# Shaping a minibinder against Imm1

An arginine lies just beyond a glycine-rich patch of strands in immunity protein Imm1 from Gammaproteobacteria, offering a partner both a long hydrocarbon stem and a charged tip. This surface is the target of our 65-residue minibinder.

Target sequence: MNTILGGYILDADSVRQQLPAVFDPNYSTIMNVLSSLKEANGVIGLRCQPEPEAGPYELMLYSDDGNFLLMLNEFDEDGDSSVRSINKSGSDSSLISILGDLYSAKSITRDFQLVCSIFKAFAATGNVSELLMN

Starting binder: MPRVEADRVIAPDGRVIFVFQRADGRWVEVPTAAVRAAQAFPDLTIPVKDDDGRPRRIRLREDAR

Folding the sequences together gives this model.
């Protein structure tokens, strides 16, 4: 499986600072790039190249003030896209702002190690456990 | 699937959005997730559906700074 790592960091003036694209990144590169959002706002993604006919093709991290939102985009058999996210059991119904938009708190984590584990799983297998992202 | 370039505009409420025009002349807003993906991968096209459910691939046309 081949992937492209991409993204951007938002600076103090909310100006987008592009990260260089990395083709077929190793785990060390993925973890180093993810670390740039541990303390900063922005977006990092890992996309399959080529895109598969069906299944997961793109894992996205959105980072805002230490809140992490992960979205796993996938194709169904008809070619339509759907999204999976973290779904915490027992979570309240509150909303958290991520980069100017509101999301369910149950889809958001502050656990950076969990973010790294999810990216590693996607890079290794092209998927993430449905128990964790559904 | 058809490729379109989505233009950056300021919505009436002041938000920055991206829109593309359908062949019938109607404007469609690009979903936020697709905007962020297109910004993360500026050399790729991103799959979206318009408001009829028709598949498209988009690029953003942004002003450079």
């Amino acid at each position: 499986m081949n992937t492209i790592l991409g993204g951007y960091i938002l600076d103090a003036d909310s100006v987008r600072q592009q990260l260089p694209a990395v083709f077929d990144p190793n785990y060390s590169t993925i973890m180093n790039v993810l670390s740039s959002l541990k303390e900063a706002n922005g977006v990092i993604g890992l996309r399959c190249q080529p895109e598969p006919e069906a299944g997961p093709y793109e894992l996205m991290l959105y980072s805002d003030d230490g809140n992490f939102l992960l979205m796993l985009n996938e194709f169904d058999e008809d070619g339509d896209s759907s999204v999976r996210s973290i779904n915490k059991s027992g979570s309240d119904s509150s909303l958290i702002s991520i980069l100017g938009d509101l999301y369910s708190a149950k889809s958001i984590t502050r656990d950076f190690q969990l973010v790294c584990s999810i990216f590693k799983a996607f890079a290794a297998t092209g998927n993430v456990s449905e128990l964790l992202m559904n | 699937m058809p490729r379109v370039e989505a233009d950056r505009v300021i919505a009436p409420d002041g938000r920055v959005i991206f829109v593309f025009q359908r062949a019938d002349g109607r404007w469609v807003e690009v979903p936020t997730a697709a905007v962020r993906a297109a910004q993360a991968f500026p050399d790729l096209t991103i799959p979206v559906k318009d408001d009829d459910g028709r598949p498209r691939r988009i690029r953003l046309r942004e002003d450079a700074r």

That arginine is the target's R47. All structures and outcomes here are computed predictions, and real binding may differ. Each mutant carries substitutions in the working design, the best binder so far, and is compared with it.

## A37F

Problem: What happens when A37F puts a ring on the binder's helix?

Solution: The mutant ranks far worse. Alanine only grazes target E58 and M60, and phenylalanine yields no reliable complex, perhaps for lack of room.

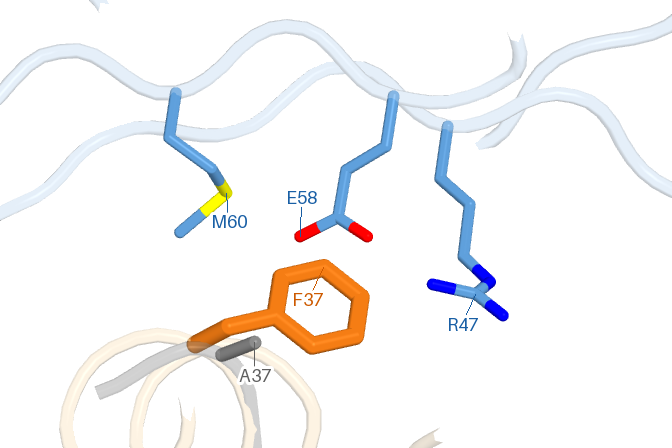
A37F beside target R47, E58 and M60, with the old side chain gray, the new one orange and target residues blue. In every panel, a dashed line is a polar contact in that particular model; the text goes by what most predictions agree on, which may be fewer bonds.

## F41Y and P47K

Problem: How do F41Y in a loop and P47K on a strand fare together?

Solution: They rank about level and are not kept. Tyrosine retains most of phenylalanine's contacts, including target I4, G6, G45 and R47, reaches M60, and hydrogen-bonds to E58 and the L46 backbone. Lysine trades target Y57 for a salt bridge with E51. Binder R36 loses two hydrogen bonds, possibly offsetting these gains.

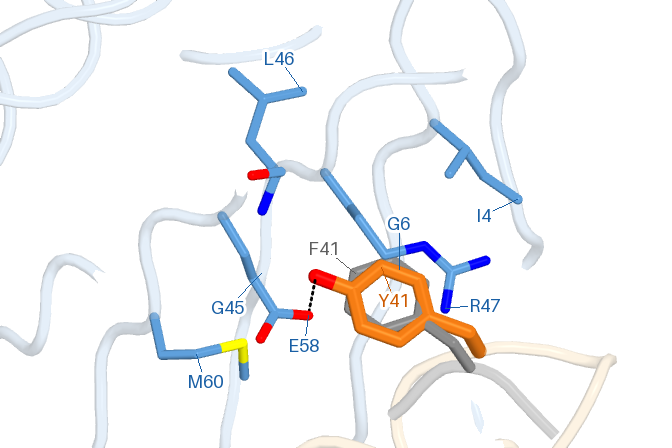
F41Y among target I4, G6, G45, R47 and E58.

## A40L and P42L

Problem: What follows from A40L and P42L, around the helix's end?

Solution: The pair ranks far worse. Originally, alanine's backbone hydrogen-bonds to that of target G7, and proline rests against target Q18. The mutant cannot be placed confidently, and either leucine could be responsible.

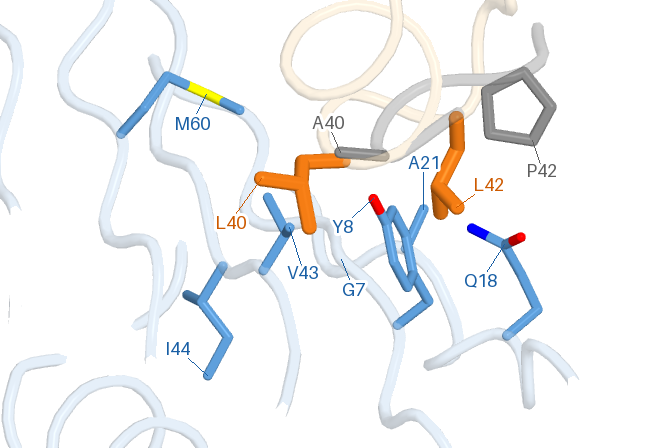
A40L and P42L laid onto the earlier pose, near target G7 and Q18.

## Q39K

Problem: What does a positive charge on the helix, Q39K, do?

Solution: It ranks worse. Lysine still lies against target Y8 and R16 but loses glutamine's hydrogen bond to Y8. Repulsion from R16 may also matter.

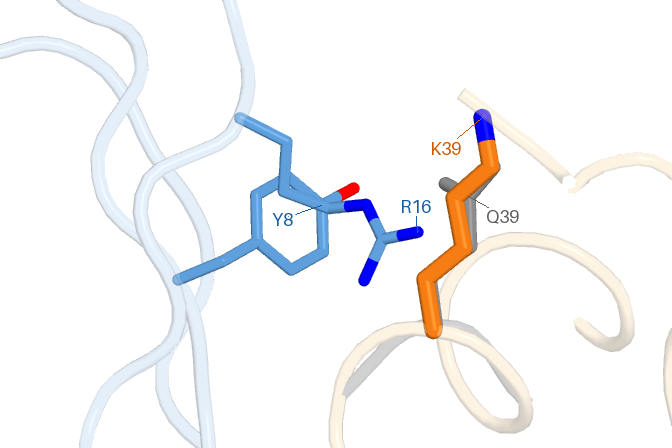
Q39K beside target Y8 and R16.

## I46T

Problem: How does I46T, a smaller and more polar strand residue, compare?

Solution: This mutant ranks better and becomes the working design. Both side chains merely brush target R47, so direct contacts do not explain the gain. Elsewhere, binder A37 settles against target M60 and binder L44 against R47, suggesting a subtle shift in fit.

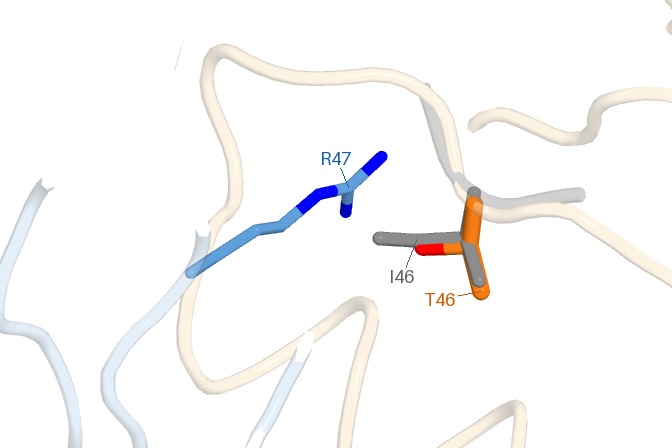
I46T beside target R47.

## A33L

Problem: What if A33L enlarges a helix alanine?

Solution: The design ranks far worse. Alanine sits against target M71, whereas leucine leaves the docking uncertain. The space may admit only a small side chain.

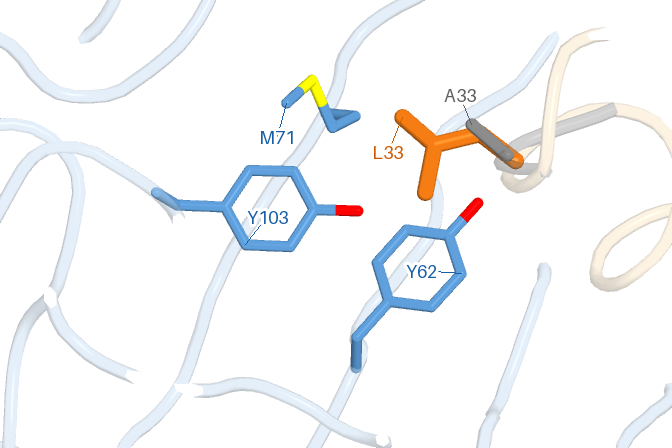
A33L near target Y62, M71 and Y103.

## L44F

Problem: Where does the loop substitution L44F rank?

Solution: It ranks worse. Leucine leans on target R47, while phenylalanine only skims target R16. Binder Q39 also loses target Y8, and binder F41 loses target L46, suggesting that the ring unsettles its neighbours.

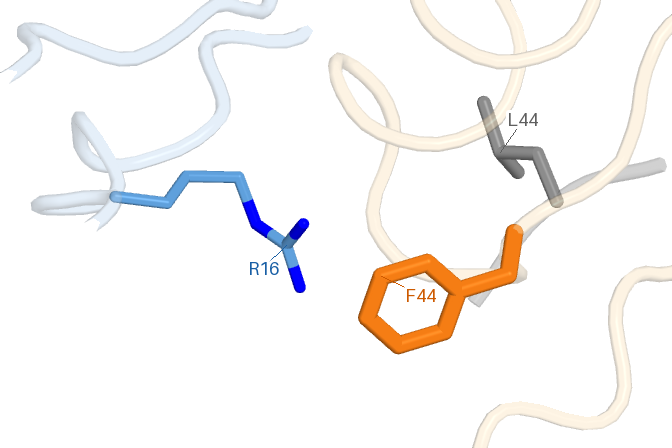
L44F near target R16, with the old binder laid onto the new pose.

## R36I

Problem: What happens when R36I removes a charge from the helix?

Solution: A far worse ranking follows. Arginine lies along target Y62 and L99, hydrogen-bonds to the L99 backbone and forms a salt bridge with D101. Short, branched isoleucine cannot make those polar links, which may partly explain why no dependable complex emerges.

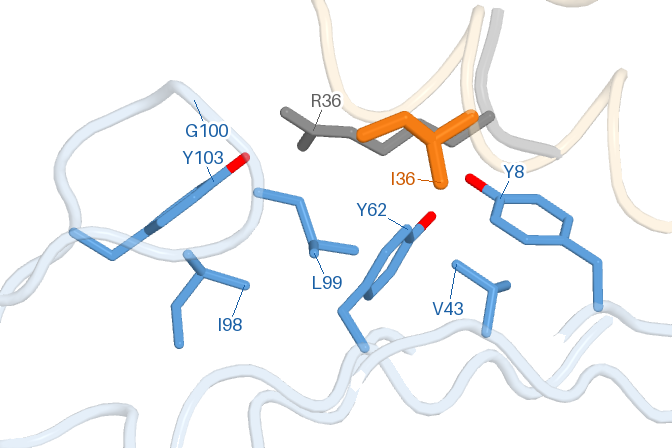
R36I among target Y62, I98, L99 and Y103.

## A33M and F41T

Problem: How do A33M in the helix and F41T in the loop combine?

Solution: Together they rank far worse, with no trustworthy placement. Methionine may crowd alanine's partner, target M71, while threonine removes the ring covering target I4 to G6 and G45 to R47. Their effects cannot be separated.

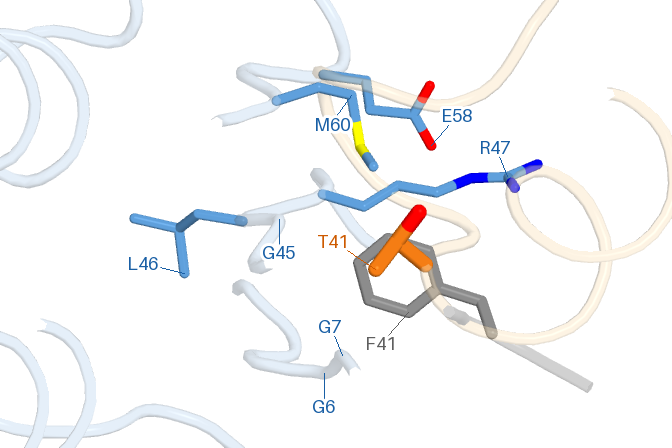
F41T laid onto the earlier pose, near target G6, G45 and R47.

## Q39L

Problem: What does a nonpolar helix substitution, Q39L, bring?

Solution: The ranking hardly moves, and glutamine stays. Leucine keeps contact with target Y8 and R16 without the hydrogen bond to Y8. That bond therefore seems dispensable, making charge the likelier trouble with lysine.

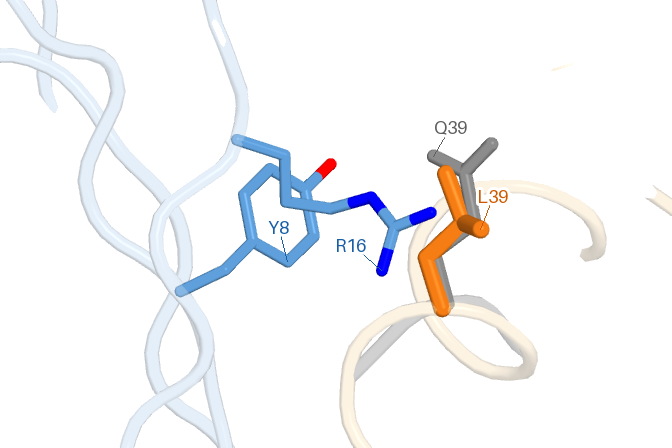
Q39L beside target Y8 and R16.

## Q39F and A40G

Problem: What about the helix neighbours Q39F and A40G?

Solution: This mutant ranks far worse and has no convincing docked structure. The original pair engages target G7, Y8, R16 and Q18. The ring may be too bulky, or flexible glycine may loosen the helix's end.

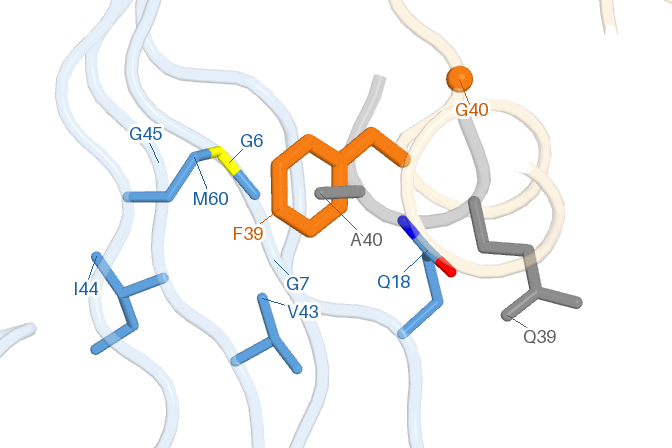
Q39F and A40G near target G7, Q18 and V43.

## F41D and K49L

Problem: How does the design respond to F41D in the loop and K49L on a strand?

Solution: It ranks far worse, and its position on the target becomes uncertain. Aspartate puts charge where the ring covered target G6 and G45, plausibly a costly burial. Leucine also replaces the lysine touching target D80, so neither alone can be blamed.

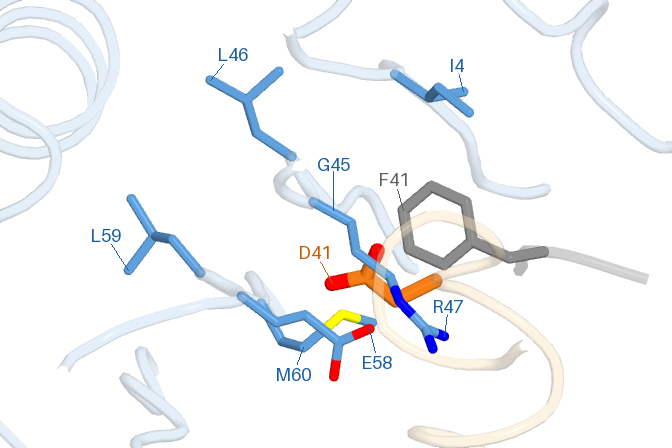
F41D laid onto the earlier pose, near target I4, G45, R47 and E58.

## A37R and T46D

Problem: What comes of two new charges, A37R in the helix and T46D on a strand?

Solution: The pair ranks far worse, despite two new salt bridges. Arginine keeps alanine's contact with target M60 and pairs with E58, but approaches positive R47. Aspartate pairs with target R47, which threonine only brushed, but nears negative E51 and E58. Binder P47 also loses target Y57 and F75. Repulsion and lost packing probably outweigh the bridges.

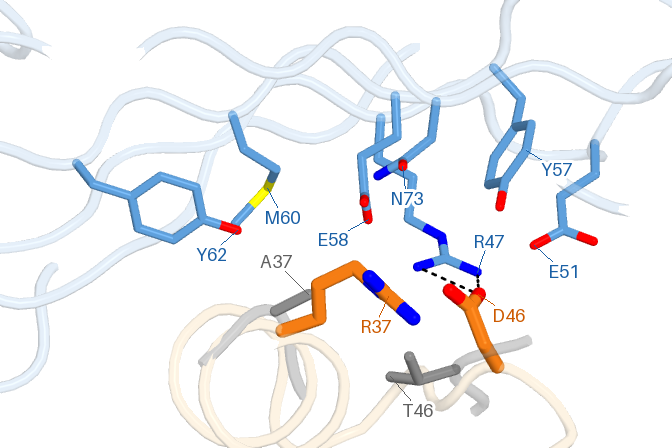
A37R and T46D among target R47, E51, E58 and M60.

## L44M

Problem: How does a flexible loop side chain, L44M, fare?

Solution: It ranks about the same, so leucine remains. Methionine preserves the contact with target R47 and adds I4, apparently adapting where rigid phenylalanine does not.

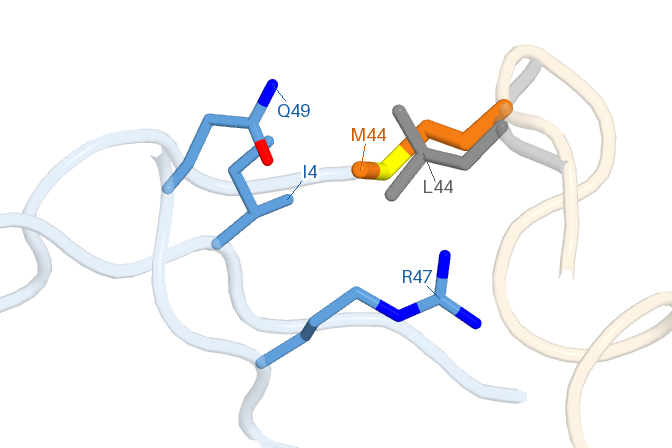
L44M beside target I4, R47 and Q49.

## P55R and R56Y

Problem: What do the strand neighbours P55R and R56Y change?

Solution: The mutant ranks better, and both substitutions join the working design. Proline scarcely reaches target G79, whereas arginine lies against it, hydrogen-bonds to the D78 backbone and forms a salt bridge with D80. Binder position 56 has no lasting target contact before or after, and binder T46 gains a hydrogen bond to target R47. The new contacts may help, but neither substitution is tested alone.

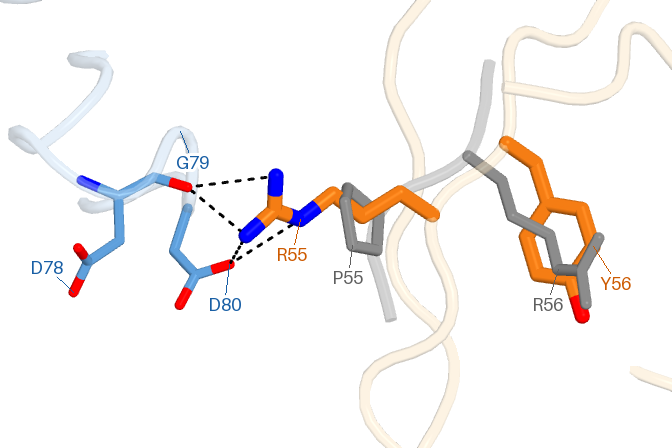
P55R and R56Y with target D78, G79 and D80.

## R36E

Problem: What results when R36E reverses a helix charge?

Solution: It ranks worse. Glutamate still touches target Y62 and L99 but loses the salt bridge with D101 and hydrogen bonds to I98, L99 and Y103. New contacts from binder T32 to target D101 may soften the loss.

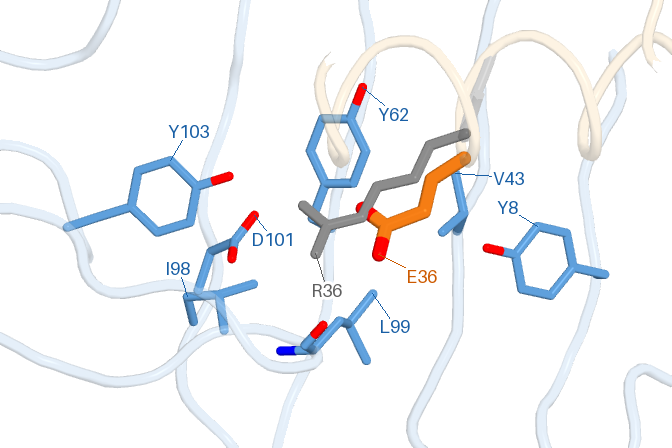
R36E among target Y62, L99, D101 and Y103.

## A40K

Problem: How does a long, charged residue at the helix's end, A40K, compare?

Solution: This substitution ranks far worse, leaving no reliable arrangement. Alanine's backbone hydrogen-bonds to target G7 and Q18, and lysine probably obstructs so close an approach.

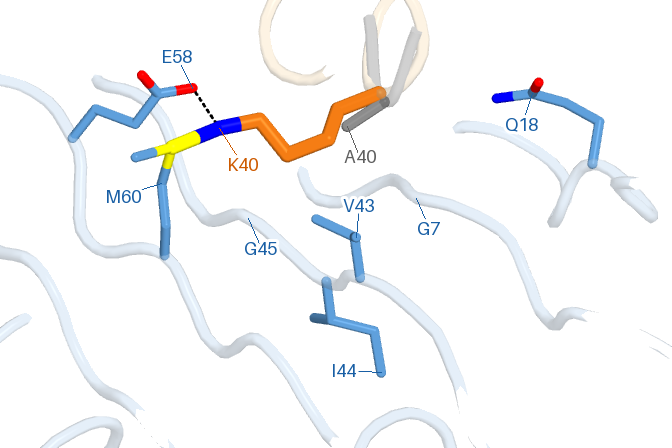
A40K near target G7, Q18, V43 and M60.

## What Imm1 wants from a binder

The best design carries I46T, P55R and R56Y. It ranks far better than the start, and its predicted interface is confident.

Final binder: MPRVEADRVIAPDGRVIFVFQRADGRWVEVPTAAVRAAQAFPDLTTPVKDDDGRRYRIRLREDAR

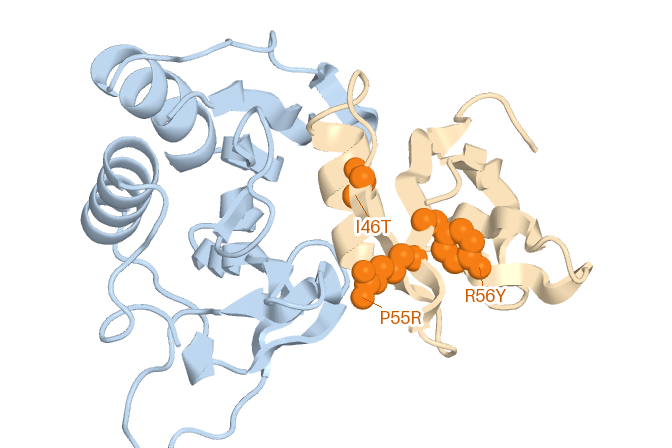
The final complex, with the target pale blue, the binder pale orange and side chains that differ from the start as orange spheres.

The predictions favor an arginine at binder position 36, reaching target D101 and the nearby backbone, and an aromatic ring at 41 over target G6 and G45, although the ring is only ever changed alongside another substitution. They also favor alanine at binder positions 33, 37 and 40, where the helix appears to need a close approach.

Binder position 39 accepts glutamine or leucine, 44 accepts leucine or methionine, and 46 prefers threonine to isoleucine beside target R47. Arginine at 55, together with tyrosine at 56, suits the acidic edge at target D78 and D80.

The predictions argue against enlarging those helix alanines, replacing binder R36, or placing lysine at 39 or phenylalanine at 44. They also counsel caution with new charges around target R47, E51 and E58, where a salt bridge to one residue can bring repulsion from its neighbour.